# Edits to a nanobody modelled against bleomycin resistance protein

Target, bleomycin resistance protein: MNLGSITPILRSFNEAQTREFYVDFLGFKVDWEHRFEPGMPLYLQVSRDGCVLHLTEHFGDCSPGGAVRIATDGLDEYHAQLTAKQYKHARPGIEAMPWGSREMSIKDPSGNRLTFVSTEDDA

Starting nanobody binder, numbered sequentially along its chain: QVQLQESGGGLVQAGGSLRLSCAASGRISSSYLFGWYRQAPGKEREFVATILLSHLTHYADSVKGRFTISRDNAKNTVYLQMNSLKPEDTAVYYCAAIDLLGTSYDYIEEEDFDYWGQGTQVTVSS

The two are predicted to dock like this:
Amino acid sequence: MNLGSITPILRSFNEAQTREFYVDFLGFKVDWEHRFEPGMPLYLQVSRDGCVLHLTEHFGDCSPGGAVRIATDGLDEYHAQLTAKQYKHARPGIEAMPWGSREMSIKDPSGNRLTFVSTEDDA
Amino acid sequence: QVQLQESGGGLVQAGGSLRLSCAASGRISSSYLFGWYRQAPGKEREFVATILLSHLTHYADSVKGRFTISRDNAKNTVYLQMNSLKPEDTAVYYCAAIDLLGTSYDYIEEEDFDYWGQGTQVTVSS
Repeated sequence: MNLGSITPILRSFNEAQTREFYVDFLGFKVDWEHRFEPGMPLYLQVSRDGCVLHLTEHFGDCSPGGAVRIATDGLDEYHAQLTAKQYKHARPGIEAMPWGSREMSIKDPSGNRLTFVSTEDDA
Repeated sequence: QVQLQESGGGLVQAGGSLRLSCAASGRISSSYLFGWYRQAPGKEREFVATILLSHLTHYADSVKGRFTISRDNAKNTVYLQMNSLKPEDTAVYYCAAIDLLGTSYDYIEEEDFDYWGQGTQVTVSS
């Protein structure tokens, strides 16, 4: 018996801002989306490479203020891609942490924190 | 391809309960939306309930509080628990499914479902 991959569920408060952040800025794609009826809360699966996230407007699915750490090959390349997009709400940088990792942390428009942790720089 | 087979229909007295099952065969994933629809004689088929994943559920107003949809992923089976049945619940009940992966719909209407079962008759006597 093995436990498998995780799919974090993160709170979304604004569909347009969520799509702008995850799709237009971070370069995730929408795999599928669902509302039960027009005007009802959206449930969204987005992914990039092996990273799969759920973003929910449903009140009871999760608490706001989620946080995820995402192991990232090629962090410098990803950072350069994001910087080139000139996203006006954030300009995340890479920081060298006291425990030896290099990380890029950013908050989404709904208050979730995503930290991309380099797999390439371990000391 | 997905095939759906309903079971559990029958005759029941008003106030009684039945549990319908929808066994799905084929490749089922977490992106599948399942639904129950029903059609009474002389009426158009109408929405009853839907489930996404194992916890996101939605019901027609006429069945809220009486019907519960659930999903057993290990058995590839969707259930409809029907309590406090009324004569107005008499209908053929159909299970439906669609894989949301690869669709461009933000919500699913009856005509959008790709897979349907043959239906099971529920008759509620007064």

All structures and binding effects described here are computed, not measured.

## Trial 1: Leu56Val

Binder Leu56, in CDR2, lies against target Phe36, Tyr43 and His58. Shortening it to valine gives a large predicted loss, and the starting sequence remains the working design. The variant cannot be placed reliably on the target. Valine branches close to the backbone and probably lacks the reach to fill this aromatic patch.

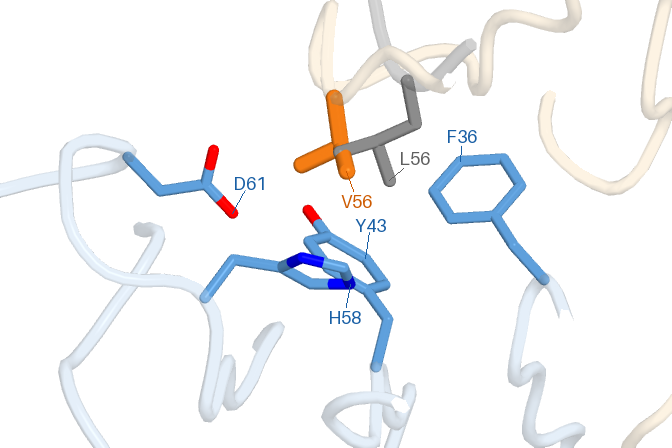
Leu56Val beside target Phe36, Tyr43, His58 and Asp61, with the old side chain in gray, the new one in orange and target residues in blue. In every panel, a dashed line is a polar contact in that particular model; the text follows the consensus of the predictions, so the two can differ.

## Trial 2: Leu100Asn and Asp106Lys

Both edits fall in the binder's CDR3. Leu100 rests on target Trp32 and His34, while Asp106 touches target Glu33 and forms a salt bridge and a backbone hydrogen bond with target Arg35. The variant scores far below the working design and is dropped. Its binding geometry is uncertain. Asparagine may be too polar for the aromatic surface, and lysine may repel Arg35, but the effects cannot be separated.

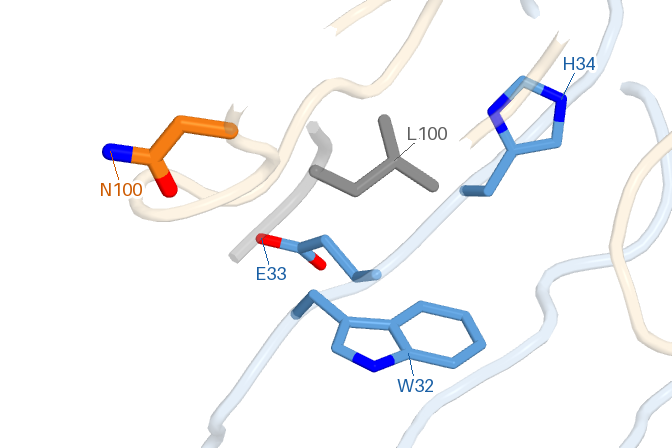
Leu100Asn, overlaid on the earlier design's pose, with target Trp32, Glu33 and His34.

## Trial 3: Glu109Arg

This edit reverses the charge of binder Glu109, a CDR3 residue with no persistent target contact. Predicted binding is essentially unchanged, and glutamate stays. Arginine finds no lasting partner either, which probably explains why charge matters little here.

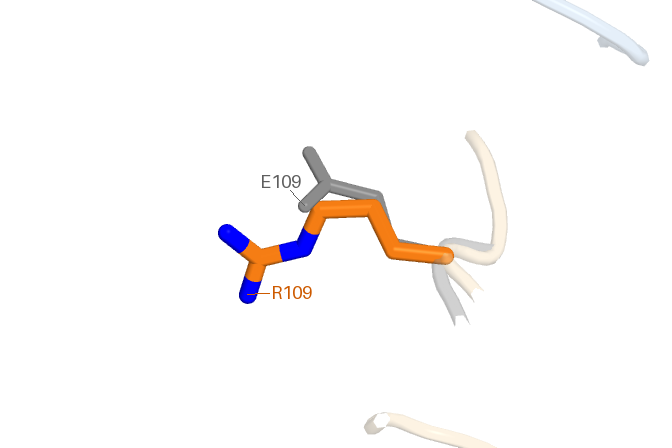
Glu109Arg, with no target residue near enough to draw.

## Trial 4: Thr50Gln and Leu53Ile

In the binder's CDR2, Thr50 contacts target Phe36 and Leu53 contacts target Tyr43. Replacing them with glutamine and isoleucine is predicted to impair binding severely, so neither edit is kept. No dependable model of the complex emerges. Isoleucine's branching may fit poorly against Tyr43, or glutamine may disturb the packing at Phe36.

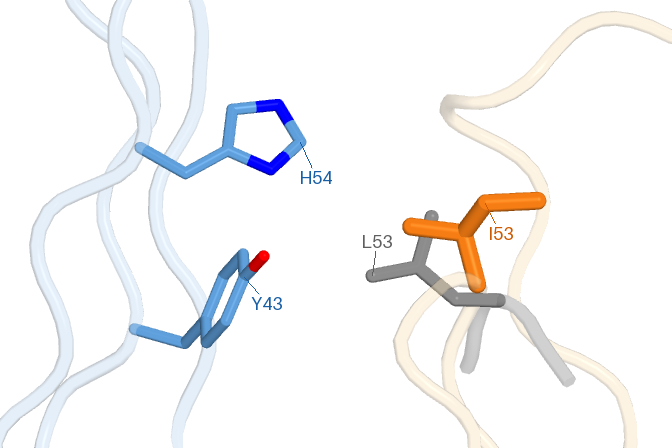
Leu53Ile with target Tyr43 and His54.

## Trial 5: Leu101Val

Valine replaces binder Leu101, which sits in CDR3 against target Asp31 and Trp32. The result is a predicted gain, and Val101 enters the working design. It keeps the Trp32 contact and gives up Asp31. The shorter side chain may preserve useful aromatic packing without crowding a carboxylate that prefers water.

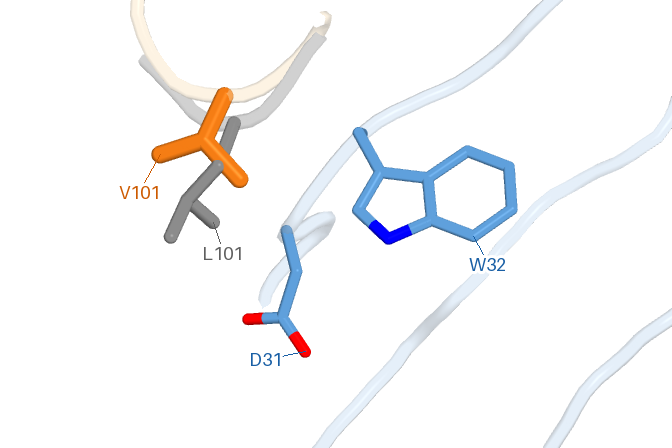
Leu101Val with target Asp31 and Trp32.

## Trial 6: Leu33Ser and Thr57Met

Binder Leu33, in CDR1, leans on target His34, and binder Thr57, in CDR2, only grazes target Phe36. With serine and methionine in their places, the variant is expected to be a much weaker binder and is set aside. Its position on the target is unresolved. Losing leucine's cover of the histidine ring is a plausible cause, although the bulkier methionine may contribute.

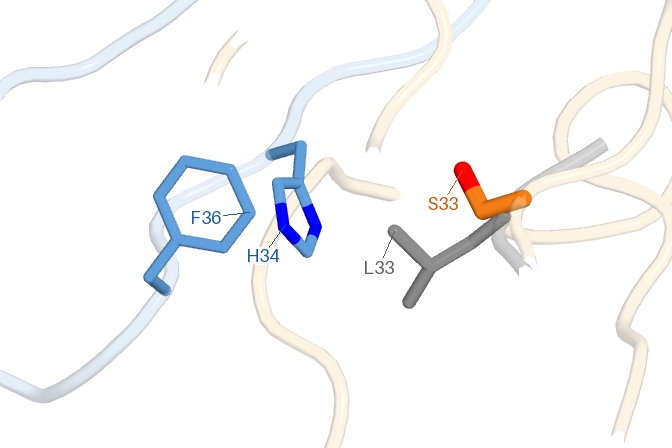
Leu33Ser, overlaid on the earlier design's pose, with target His34 and Phe36.

## Trial 7: Leu33Gln

Here binder Leu33, the partner of target His34, changes alone. Glutamine is predicted to be very harmful, and leucine is retained. There is again no trustworthy structure from which to read new contacts. Because glutamine is roughly as large as leucine, the position probably needs nonpolar character or leucine's shape as well as bulk.

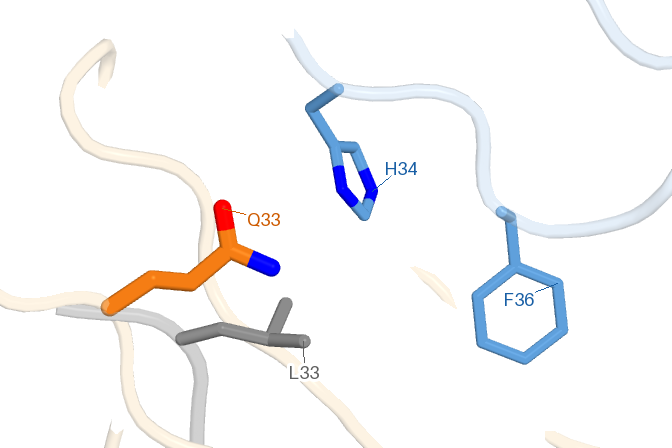
Leu33Gln with target His34 and Phe36.

## Trial 8: Thr50Lys and Asp106Gln

Binder Thr50 touches target Phe36. Binder Asp106 forms its salt bridge with target Arg35 but also lies near the like charge of target Glu33. Together, lysine and glutamine are predicted to improve binding, and both are carried forward.

Lys50 still contacts Phe36, plausibly through its hydrocarbon stem. Gln106 keeps the backbone bond to Arg35 and exchanges the salt bridge for hydrogen bonds to target Glu15, Glu33 and Arg35. Binder Leu53 also gains a contact with target His54. A neutral amide that both donates and accepts hydrogen bonds probably suits the mixed charges around position 106, though this trial isolates neither edit.

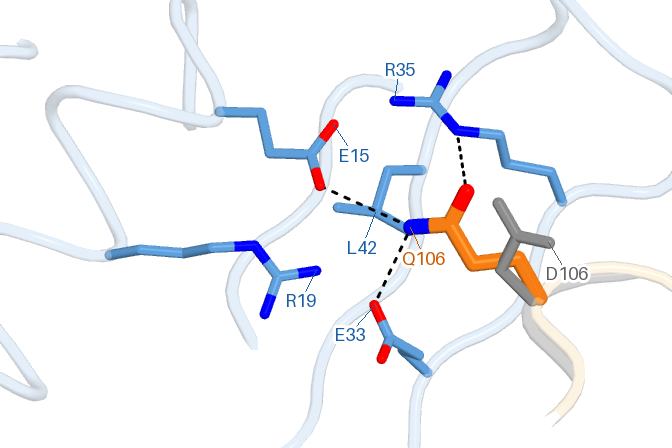
Asp106Gln with target Glu15, Arg19, Glu33, Arg35 and Leu42.

## Trial 9: Ser54Pro and Ile98Val

Neither binder Ser54 in CDR2 nor binder Ile98 in CDR3 consistently touches the target. Changing them to proline and valine brings a predicted loss, and the working design stands. The new residues also stay off the target, but binder Leu53 loses its contact with target His54. The effect may be indirect: proline could restrict the CDR2 backbone, or valine could give CDR3 less support.

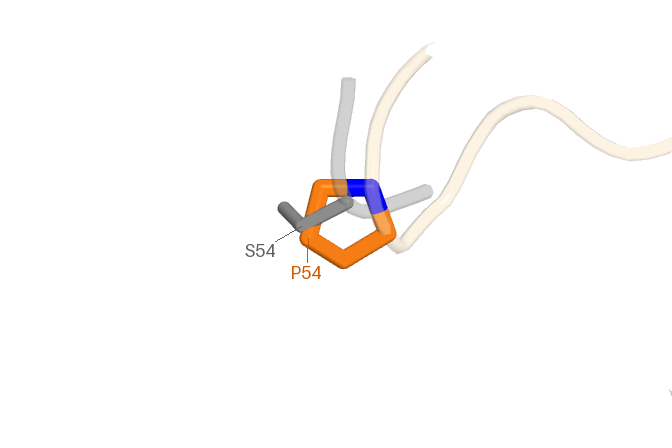
Ser54Pro, with no target residue close enough to show.

## Trial 10: Ser31Gly

This edit removes the side chain of binder Ser31, which meets target Trp32 from CDR1. The variant scores below the working design and is not kept. Glycine only brushes the tryptophan. Reduced packing, perhaps with added loop flexibility, is the likely cost.

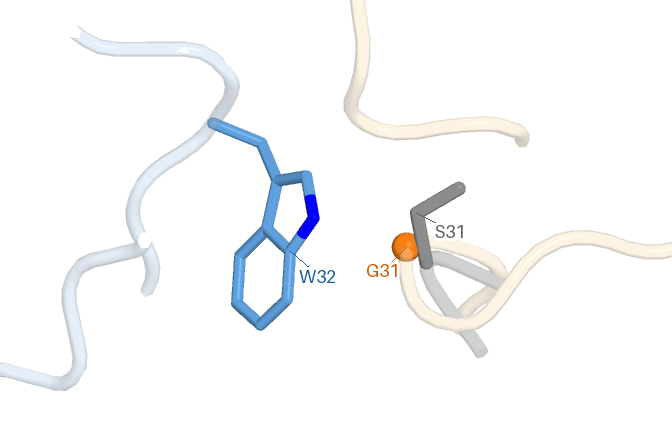
Ser31Gly with target Trp32.

## Trial 11: Tyr107Phe

Binder Tyr107, in CDR3, lies along target Arg35 and Pro38. Removing its hydroxyl is predicted to be harmless but brings no clear gain, so the working design is unchanged. Phenylalanine holds the same contacts and also touches target Glu37. The hydroxyl appears to contribute little.

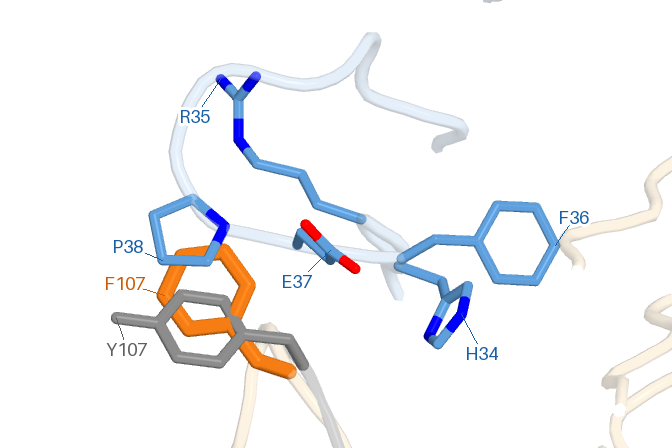
Tyr107Phe with target His34, Arg35, Phe36, Glu37 and Pro38.

## Trial 12: Leu56Phe

An aromatic ring replaces binder Leu56 amid target Phe36, Tyr43 and His58. This variant is expected to be a weaker binder, and leucine stays. Phe56 reaches the same target residues, while binder Leu53 loses target His54. The larger ring may nudge CDR2 out of place. Taken with the valine result, this suggests a site that selects for size and shape as well as hydrophobicity.

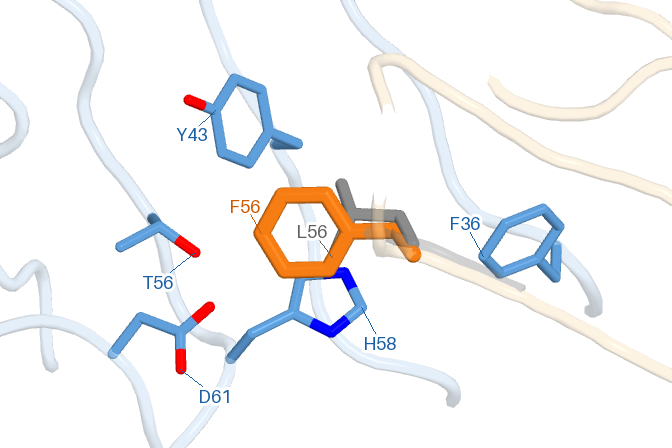
Leu56Phe with target Phe36, Tyr43, Thr56, His58 and Asp61.

## Trial 13: Tyr105Phe

Binder Tyr105, in CDR3, makes only glancing contact with target Glu33. The phenylalanine variant scores about level with the working design and is not adopted. Its contact is just as marginal, so there is probably little interaction for the hydroxyl to affect.

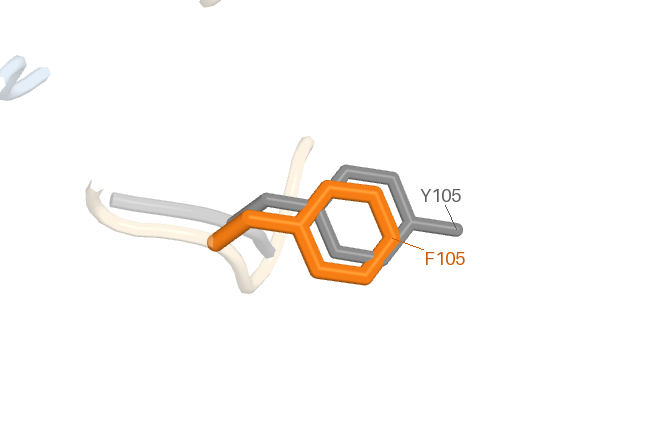
Tyr105Phe, with no target residue within drawing distance.

## Trial 14: Tyr107Val

A small branched side chain replaces the ring of binder Tyr107, beside target Arg35 and Pro38. The edit is predicted to be helpful and joins the working design. Val107 contacts target Arg35, Glu37 and Pro38, and binder Gln106 now reaches target Leu42. Phenylalanine also touches Glu37 without benefit, so that contact alone is an unlikely explanation. The smaller residue may instead let this part of CDR3 settle more closely.

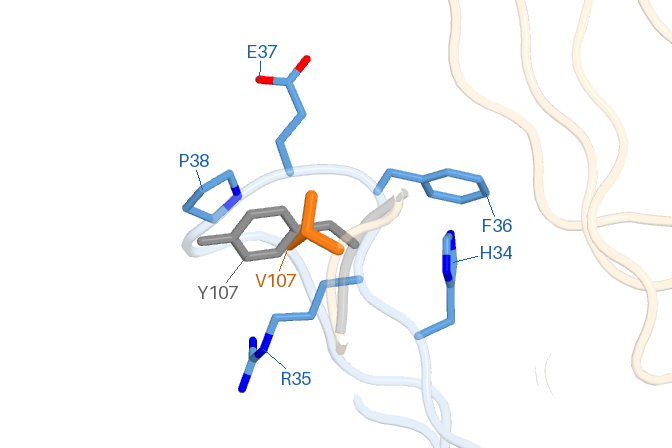
Tyr107Val with target His34, Arg35, Phe36, Glu37 and Pro38.

## Trial 15: Gln106Ser

Binder Gln106 hydrogen bonds to target Glu15, Glu33 and Arg35 and touches target Leu42. Shortening it to serine is predicted to impair binding, and glutamine is retained. Serine lies against target Glu33, His34 and Arg35, keeps the backbone bond to Arg35 and adds a backbone hydrogen bond with His34. It loses glutamine's other hydrogen bonds and the Leu42 contact, probably because it is too short to span the site.

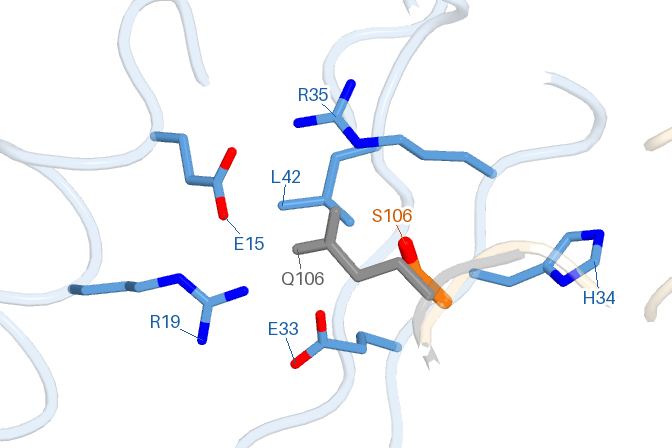
Gln106Ser with target Glu15, Arg19, Glu33, His34, Arg35 and Leu42.

## Final design and what the predictions favor

The best design carries Thr50Lys, Leu101Val, Asp106Gln and Tyr107Val. It is expected to be a much stronger binder than the starting nanobody, and its interface is modelled with confidence.

Final sequence: QVQLQESGGGLVQAGGSLRLSCAASGRISSSYLFGWYRQAPGKEREFVAKILLSHLTHYADSVKGRFTISRDNAKNTVYLQMNSLKPEDTAVYYCAAIDLVGTSYQVIEEEDFDYWGQGTQVTVSS

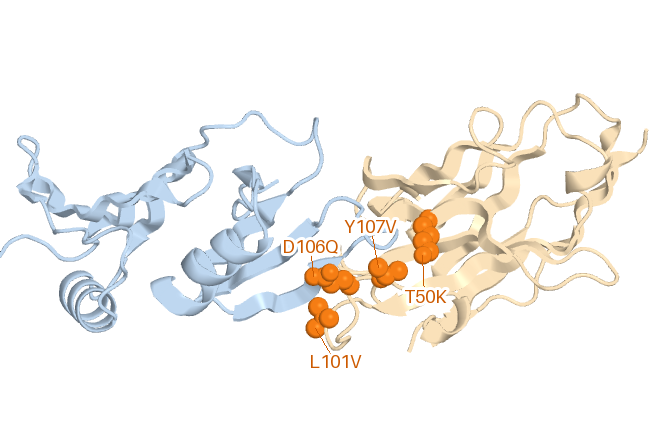
The whole final complex, with the target in pale blue, the binder in pale orange and side chains that differ from the start as orange spheres.

The predictions favor closely fitted, largely nonpolar cover for the target's exposed rings. Binder Leu33, Leu52, Leu100 and Val101, helped by Ser31, cover the target strand bearing Trp32 and His34. Binder Lys50, Leu53 and Leu56 cover the patch around target Phe36 and Tyr43. Binder His55 and His58 add hydrogen bonds to target Asp61 and Glu37, respectively, although neither is varied here.

At the charged cluster of target Glu15, Glu33 and Arg35, the preferred partner is a long, neutral hydrogen-bonding side chain at binder position 106, whose backbone pairs with Arg35. Compact valines are favored at binder positions 101 and 107, and lysine is accommodated at 50, with its own contribution unknown.

On the binder, the predictions argue against polar residues at 33, shrinking or enlarging Leu56, glycine at 31 and a short side chain at 106. Leu53 and Leu100 are probably best left alone, though that evidence comes only from paired edits. Edits with little or no target contact offer no predicted gain in these trials, and they can still bring a loss.